Q: What surface does this minibinder cover on its target, a putative eukaryotic initiation factor 4E from Entamoeba?

Target: MSDLHHLSSPWIFWFESGKDSDRSTSITSFGEQIQAICTIENFWGFYEDFPNITSVLKGSDSHFFRDKIRPTQGDDENKNGGRVVFSFDLKTQEQTEHVEQIWCKLLCYCIGEIFNQHEDVNGVSFSMRSQAKITIWLKHNDENNVKTFVDDLRNDFAITNKCKFFDHQKQLAMPIEF

Starting binder: MKFFSFKMMKRFLRLVSEVAVDVYPKNPEKVFRFVAELLSDPEFFKDEEEAKKRLSTPEKIEELKKEIREALE

This is the structural model for those sequences.
């Protein structure tokens, strides 16, 4: 084998700068596709040259999603599921490095289909706000399965932060805190 | 207390992935599971100066690849 090693399924990297915030009025704006990842070689060629995720533009969203799933709540694959959201401070270099490692490992988990519930993971997002927000988008919203997913994630990633689950079918409800 | 620059970390992980692909050419799950395990091992990334030495020449790189391959098996 001389060249390319295909992933189990393709993934798409998306970016939304946030500078044109009127596009984020939740019509259909969810950023631009900037790279399709079909092979292990595609991933490393893109990722090695990509700036550190914590250095992206403040206010921006970066998404890494399975092919054919749009990084928006209204997508057919997302609308009956929900989002697990963790927040991290970036006040120190140690905090920044920790978040960079989490993101890198998260990308590896996506590409390698490593999550115990990998079929439920539609994509992941990194949102630059006053805190960094890491979002895992799940196809389903069953609370017991979400709790299991969060428990597994905390154990695998050594994360102790509380997180919030936003159920896409219950937009007026408060998020569930885990 | 991760000790590599992120550029060096990515370069090192890419090398690990290349070796793992030789062992598991049709199994990206195993390749990226191994990469992810190394990300979680603080001893593997503890010394950036040692890592620079290990990546400094083609001969050192081949030595490193051999160690990675042995760890995969």

A: It covers a largely helical surface. The binder's first helix crosses the target's W44, Y47 and E48, and its second runs along the target's stretch from C104 to I114. Nothing here is measured: all structures and effects on binding are computed. Each mutant is compared with the baseline, the best binder so far.

Q: Do the binder replacements F6T and E29K tend to improve or spoil binding?

A: They are predicted to improve it, and this mutant becomes the baseline. In the first helix, T6 keeps phenylalanine's contacts with target N52 and E100. In the second, K29 still touches target G112 and adds a salt bridge to E113, whose backbone now hydrogen-bonds with binder R33. A positive charge plausibly suits that acidic neighbour, though either replacement could be responsible.

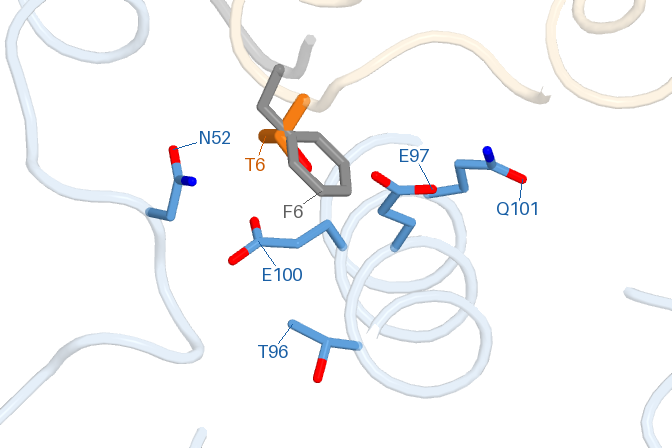
F6T near target N52 and E100, with the old side chain gray, the new one orange and target residues blue. The close-ups each come from a single predicted structure, whose polar contacts are dashed; the text follows the consensus of the predictions, so the two can differ.

Q: How do F4M and S5P alter recognition of the target?

A: Predicted recognition is about the same, so the baseline stays. Both loop positions previously only grazed the target. M4 now meets target T96 and E97, while P5 takes over target N52 and E100 from binder T6. The gains and losses may cancel.

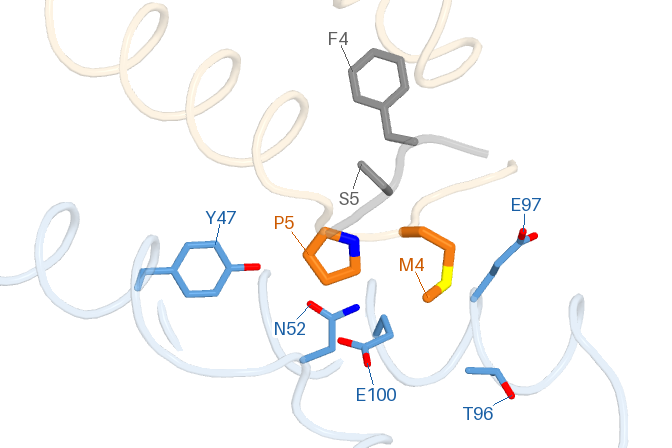
F4M and S5P near target N52, T96, E97 and E100, with the old binder laid onto the new pose.

Q: Does binding go down after R14V and L39Y?

A: Yes, it is predicted to fall sharply, with no reliable placement of the binder. Valine cannot reproduce R14's salt bridge to target E48, and tyrosine puts a large ring where L39 rested against target C104 and K105. Either could be costly.

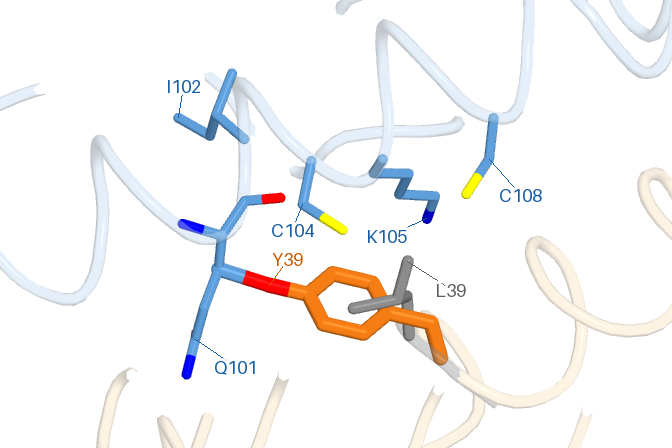
L39Y near target Q101, C104 and K105.

Q: Do R33N and L39V help or harm binding?

A: They seem to do neither in the prediction, and are not kept. N33 loses arginine's hydrogen bonds to the backbone of target G112 and E113, although binder K29 picks up the one to E113. V39 retains target C104 and K105 and adds Q101, suggesting that a smaller aliphatic side chain fits here.

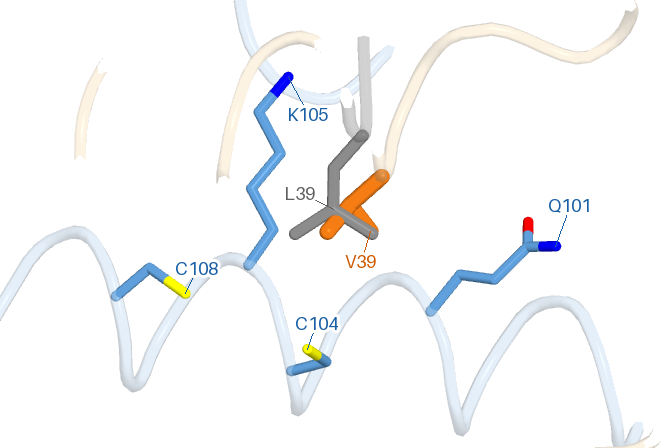
L39V near target Q101, C104 and K105.

Q: What do L13R and V21L do to recognition?

A: Modelled recognition is far worse, and the binder's position becomes uncertain. In the baseline, L13 lies against target W44, and V21 against target H5 and I40. A long, charged arginine may be hard to accommodate beside W44, but leucine could contribute too.

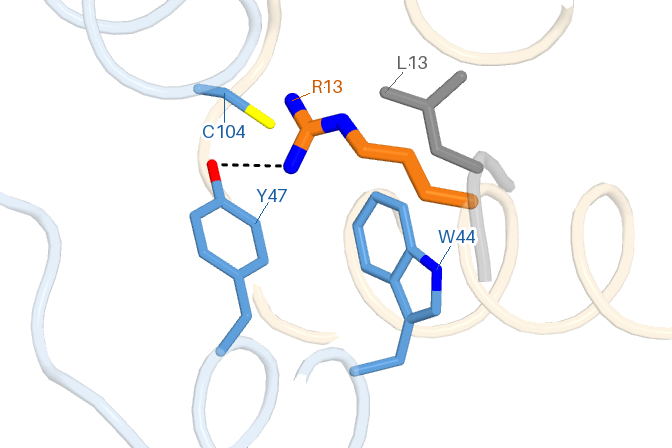
L13R near target W44, Y47 and C104.

Q: Does binding drop with K10L and S40D?

A: Yes, it is expected to drop. K10 hydrogen-bonds to the backbone of target Y47 and F50. Leucine touches Y47 and P51 but cannot make those bonds. D40 turns serine's hydrogen bond with target K105 into a salt bridge, which apparently does not make up for the losses.

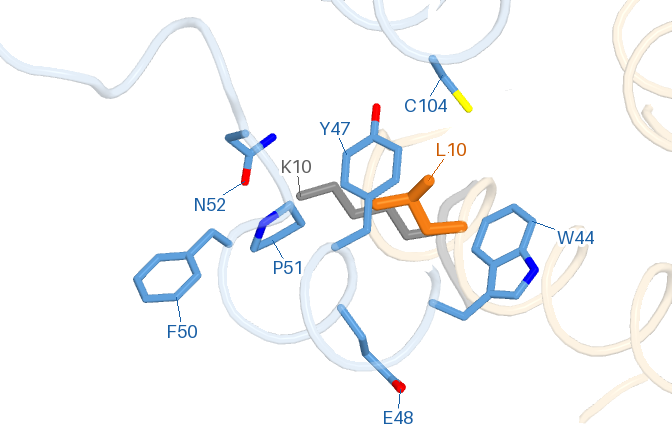
K10L near target Y47, F50 and P51.

Q: Are K10H and F32Y likely to improve or spoil binding?

A: They are predicted to spoil it badly, leaving no dependable bound arrangement. Histidine probably lacks lysine's reach to the target backbone. Tyrosine adds a polar hydroxyl to F32, which sits among the target's hydrophobic I40, F43, W44, C108 and I111. Their effects cannot be separated here.

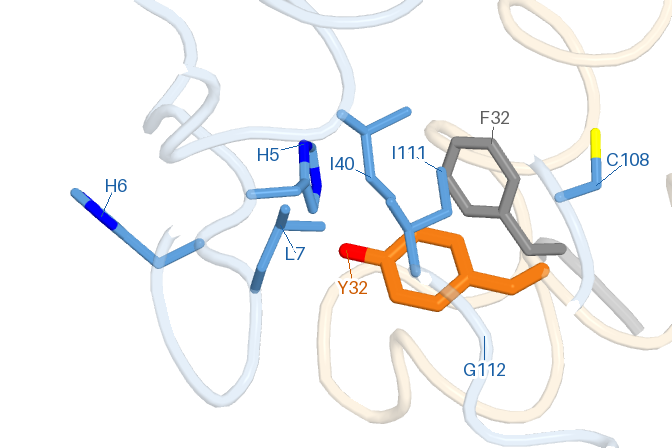
F32Y near target I40, C108 and I111.

Q: How does recognition respond to K10Q and R33K?

A: It worsens in the prediction. Q10 still touches target Y47 but loses lysine's backbone hydrogen bonds. K33 likewise keeps target I114 and loses arginine's. Since the mutant with N33 tolerates that second loss, position 10 is the likelier cause.

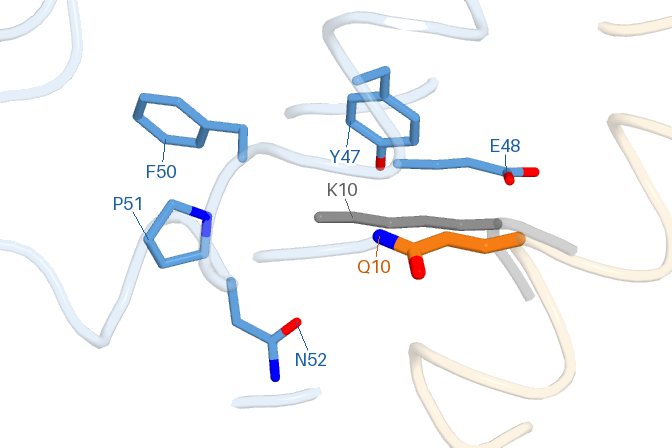
K10Q near target Y47, E48 and F50.

Q: Does binding go down after F4M and V21I?

A: No, predicted binding goes up, and this mutant becomes the baseline. M4 only brushes target E97, while I21 keeps valine's partners, target H5 and I40. Isoleucine may fill that space better while preserving valine's branching near the backbone, but the contacts do not establish the cause.

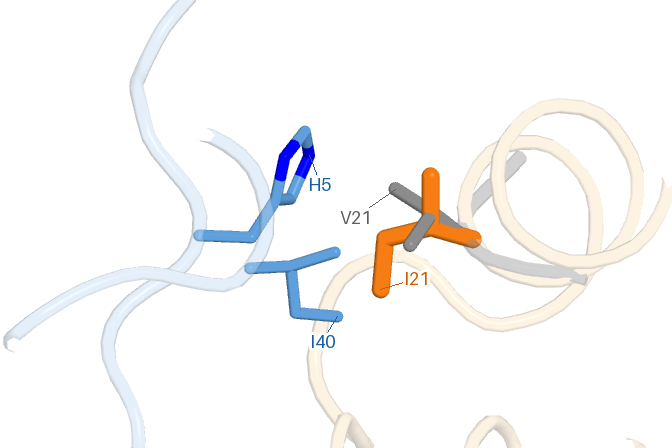
V21I beside target H5 and I40.

Q: Do S5P and P28S tend to help or hurt?

A: They tend to hurt predicted binding. P5 again displaces binder T6 from target N52 and E100. S28 keeps proline's contact with target I40, adds L7 and hydrogen-bonds to the backbone of S8. Those gains do not explain the decline, though proline's rigidity may be useful at the start of the second helix.

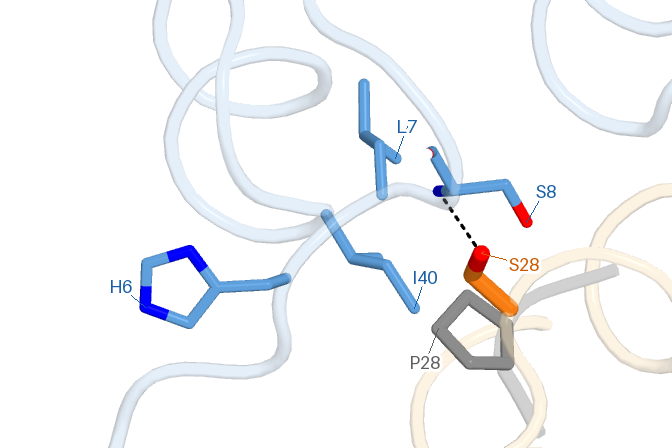
P28S near target L7, S8 and I40.

Q: How is recognition affected when P28S comes with L39Y?

A: Computed recognition is much worse. S28 hydrogen-bonds to the backbone of target H6 and S8, but Y39 gives up leucine's contacts with target C104 and K105 and rests on Q101. Binder K10 also loses a hydrogen bond that it makes to target N52 in this baseline. The ring may not fit leucine's place.

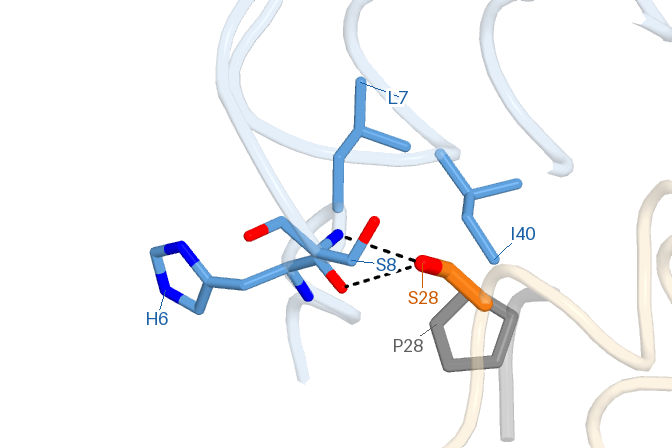
P28S near target H6, L7, S8 and I40.

Q: Does binding weaken with L13V and F32I?

A: No, it is predicted to stay about level, and the baseline stands. V13 keeps target W44 and adds C104. I32 loses target F43 and gains G112, retaining the rest of phenylalanine's hydrophobic patch. Both positions seem to accept a smaller nonpolar side chain.

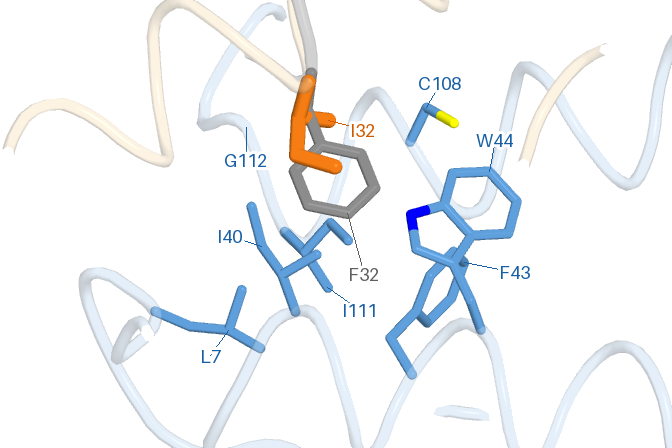
F32I among target I40, W44, C108 and I111.

Q: Do L13I and L39H improve or spoil binding?

A: They spoil it severely in the prediction. I13 touches target W44 just as leucine does, whereas H39 leaves target C104 and K105 for Q101, like tyrosine. That makes histidine the stronger suspect.

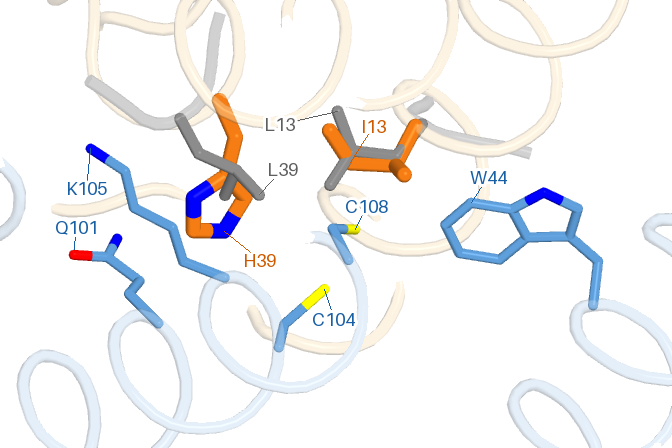
L39H and L13I near target W44, Q101, C104 and K105.

Q: How do F32Y and R33A change recognition?

A: It is predicted to worsen greatly. Y32 stays in the hydrophobic patch and even hydrogen-bonds to target W44, but one bond may not repay burying a hydroxyl. A33 loses arginine's bond to the backbone of target E113, and binder K29 loses its salt bridge there, so both sites could contribute.

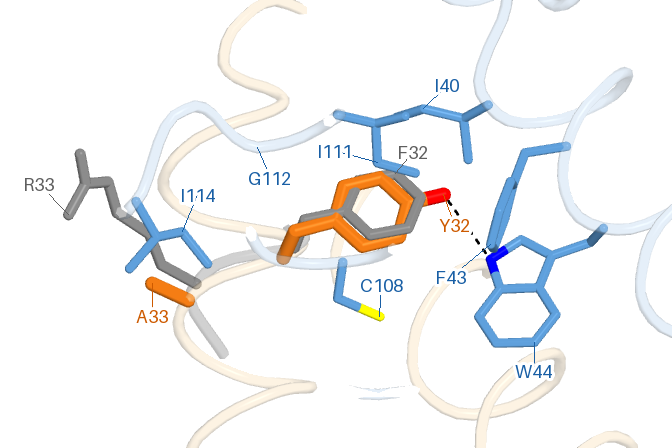
F32Y and R33A near target I40, W44, I111 and I114.

Q: Does binding fall after K10E and P25S?

A: Yes, predicted binding falls steeply. E10 loses lysine's hydrogen bonds to target Y47, F50 and N52 and brings a negative charge close to target E48. The loop residue P25 merely skimmed target H5, and S25 has no lasting contact. The charge reversal probably matters more.

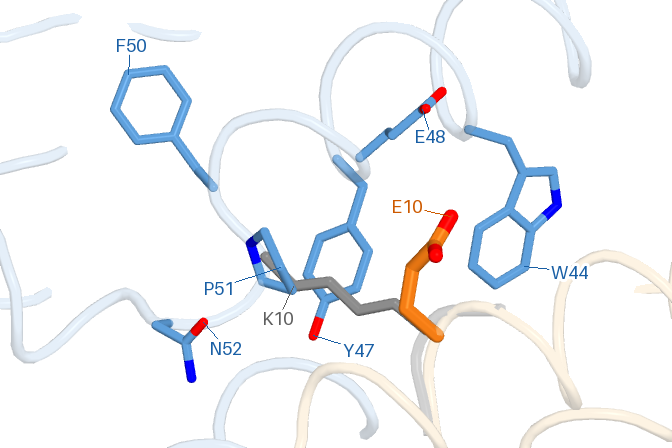
K10E near target Y47, E48, F50 and N52.

Q: Are I21L and L39W likely to help or harm binding?

A: They are predicted to harm it greatly. L21 still meets target H5 and I40, and W39 keeps target C104 and K105 while adding Q101. However, binder V31 loses target I40, and binder K10 loses target N52. Tryptophan's bulk may disturb the wider fit.

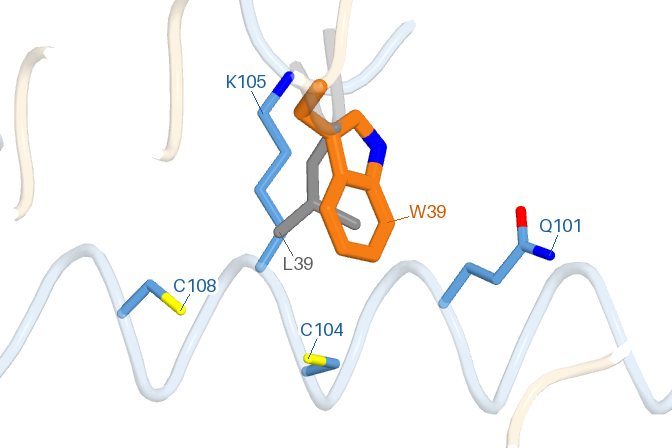
L39W near target Q101, C104 and K105.

Q: What happens to recognition with F32W and F45V?

A: Modelled recognition becomes far worse. W32 keeps phenylalanine's partners, but binder S17 loses its packing against target W44, and binder P28 loses target I40. The larger ring may prop the surfaces apart. V45, in the third helix, also gives up most of phenylalanine's contact with target Q101.

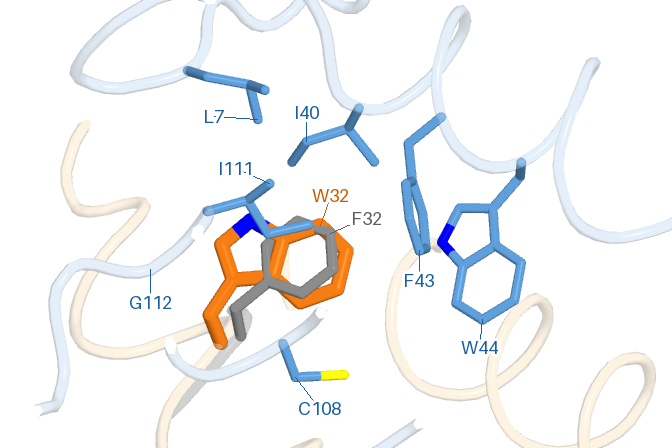
F32W among target I40, F43, W44 and I111.

Q: Does binding go down with I21L and T57D?

A: Yes, it is predicted to go down. L21 retains target H5 and I40, while binder K10 again loses target N52. Loop position 57 has no persistent target contact before or after. Leucine's different branching may fit less well, though an indirect effect of D57 remains possible.

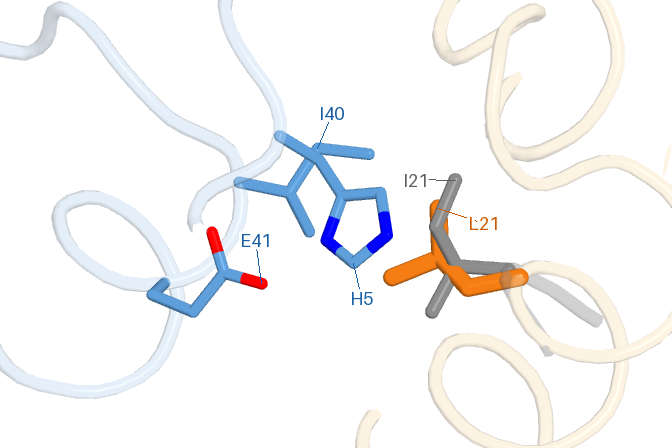
I21L near target H5, I40 and E41.

Q: Which design comes out best?

A: The one carrying F4M, F6T, V21I and E29K. It is predicted to bind better than the start, with a confidently modelled interface.

Final binder: MKFMSTKMMKRFLRLVSEVAIDVYPKNPKKVFRFVAELLSDPEFFKDEEEAKKRLSTPEKIEELKKEIREALE

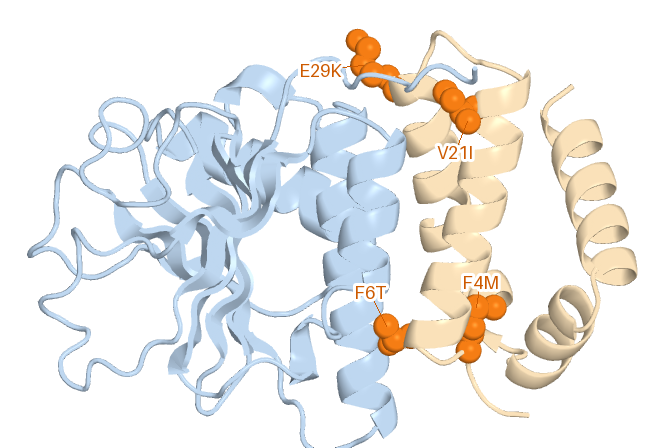
The final complex, with the target pale blue, the binder pale orange and side chains that differ from the start as orange spheres.

Q: What does this target want from a binder?

A: The predictions favor well-sized nonpolar side chains at the centre, with the caution that every replacement comes paired with another. Binder position 32 suits phenylalanine or isoleucine in the target's I40, W44 and I111 patch. Position 13 suits leucine or valine against target W44, position 39 the same against target C104 and K105, and position 21 isoleucine against target H5 and I40.

Around that centre, they favor binder K10 for bonding to the backbone of target Y47 and F50, R14 facing target E48, and K29 facing target E113. They discourage replacing binder K10 or P28, and disfavor rings at 39, tyrosine or tryptophan at 32, leucine at 21 and probably arginine at 13. A new hydrogen bond or extra contact is not enough to make a side chain fit.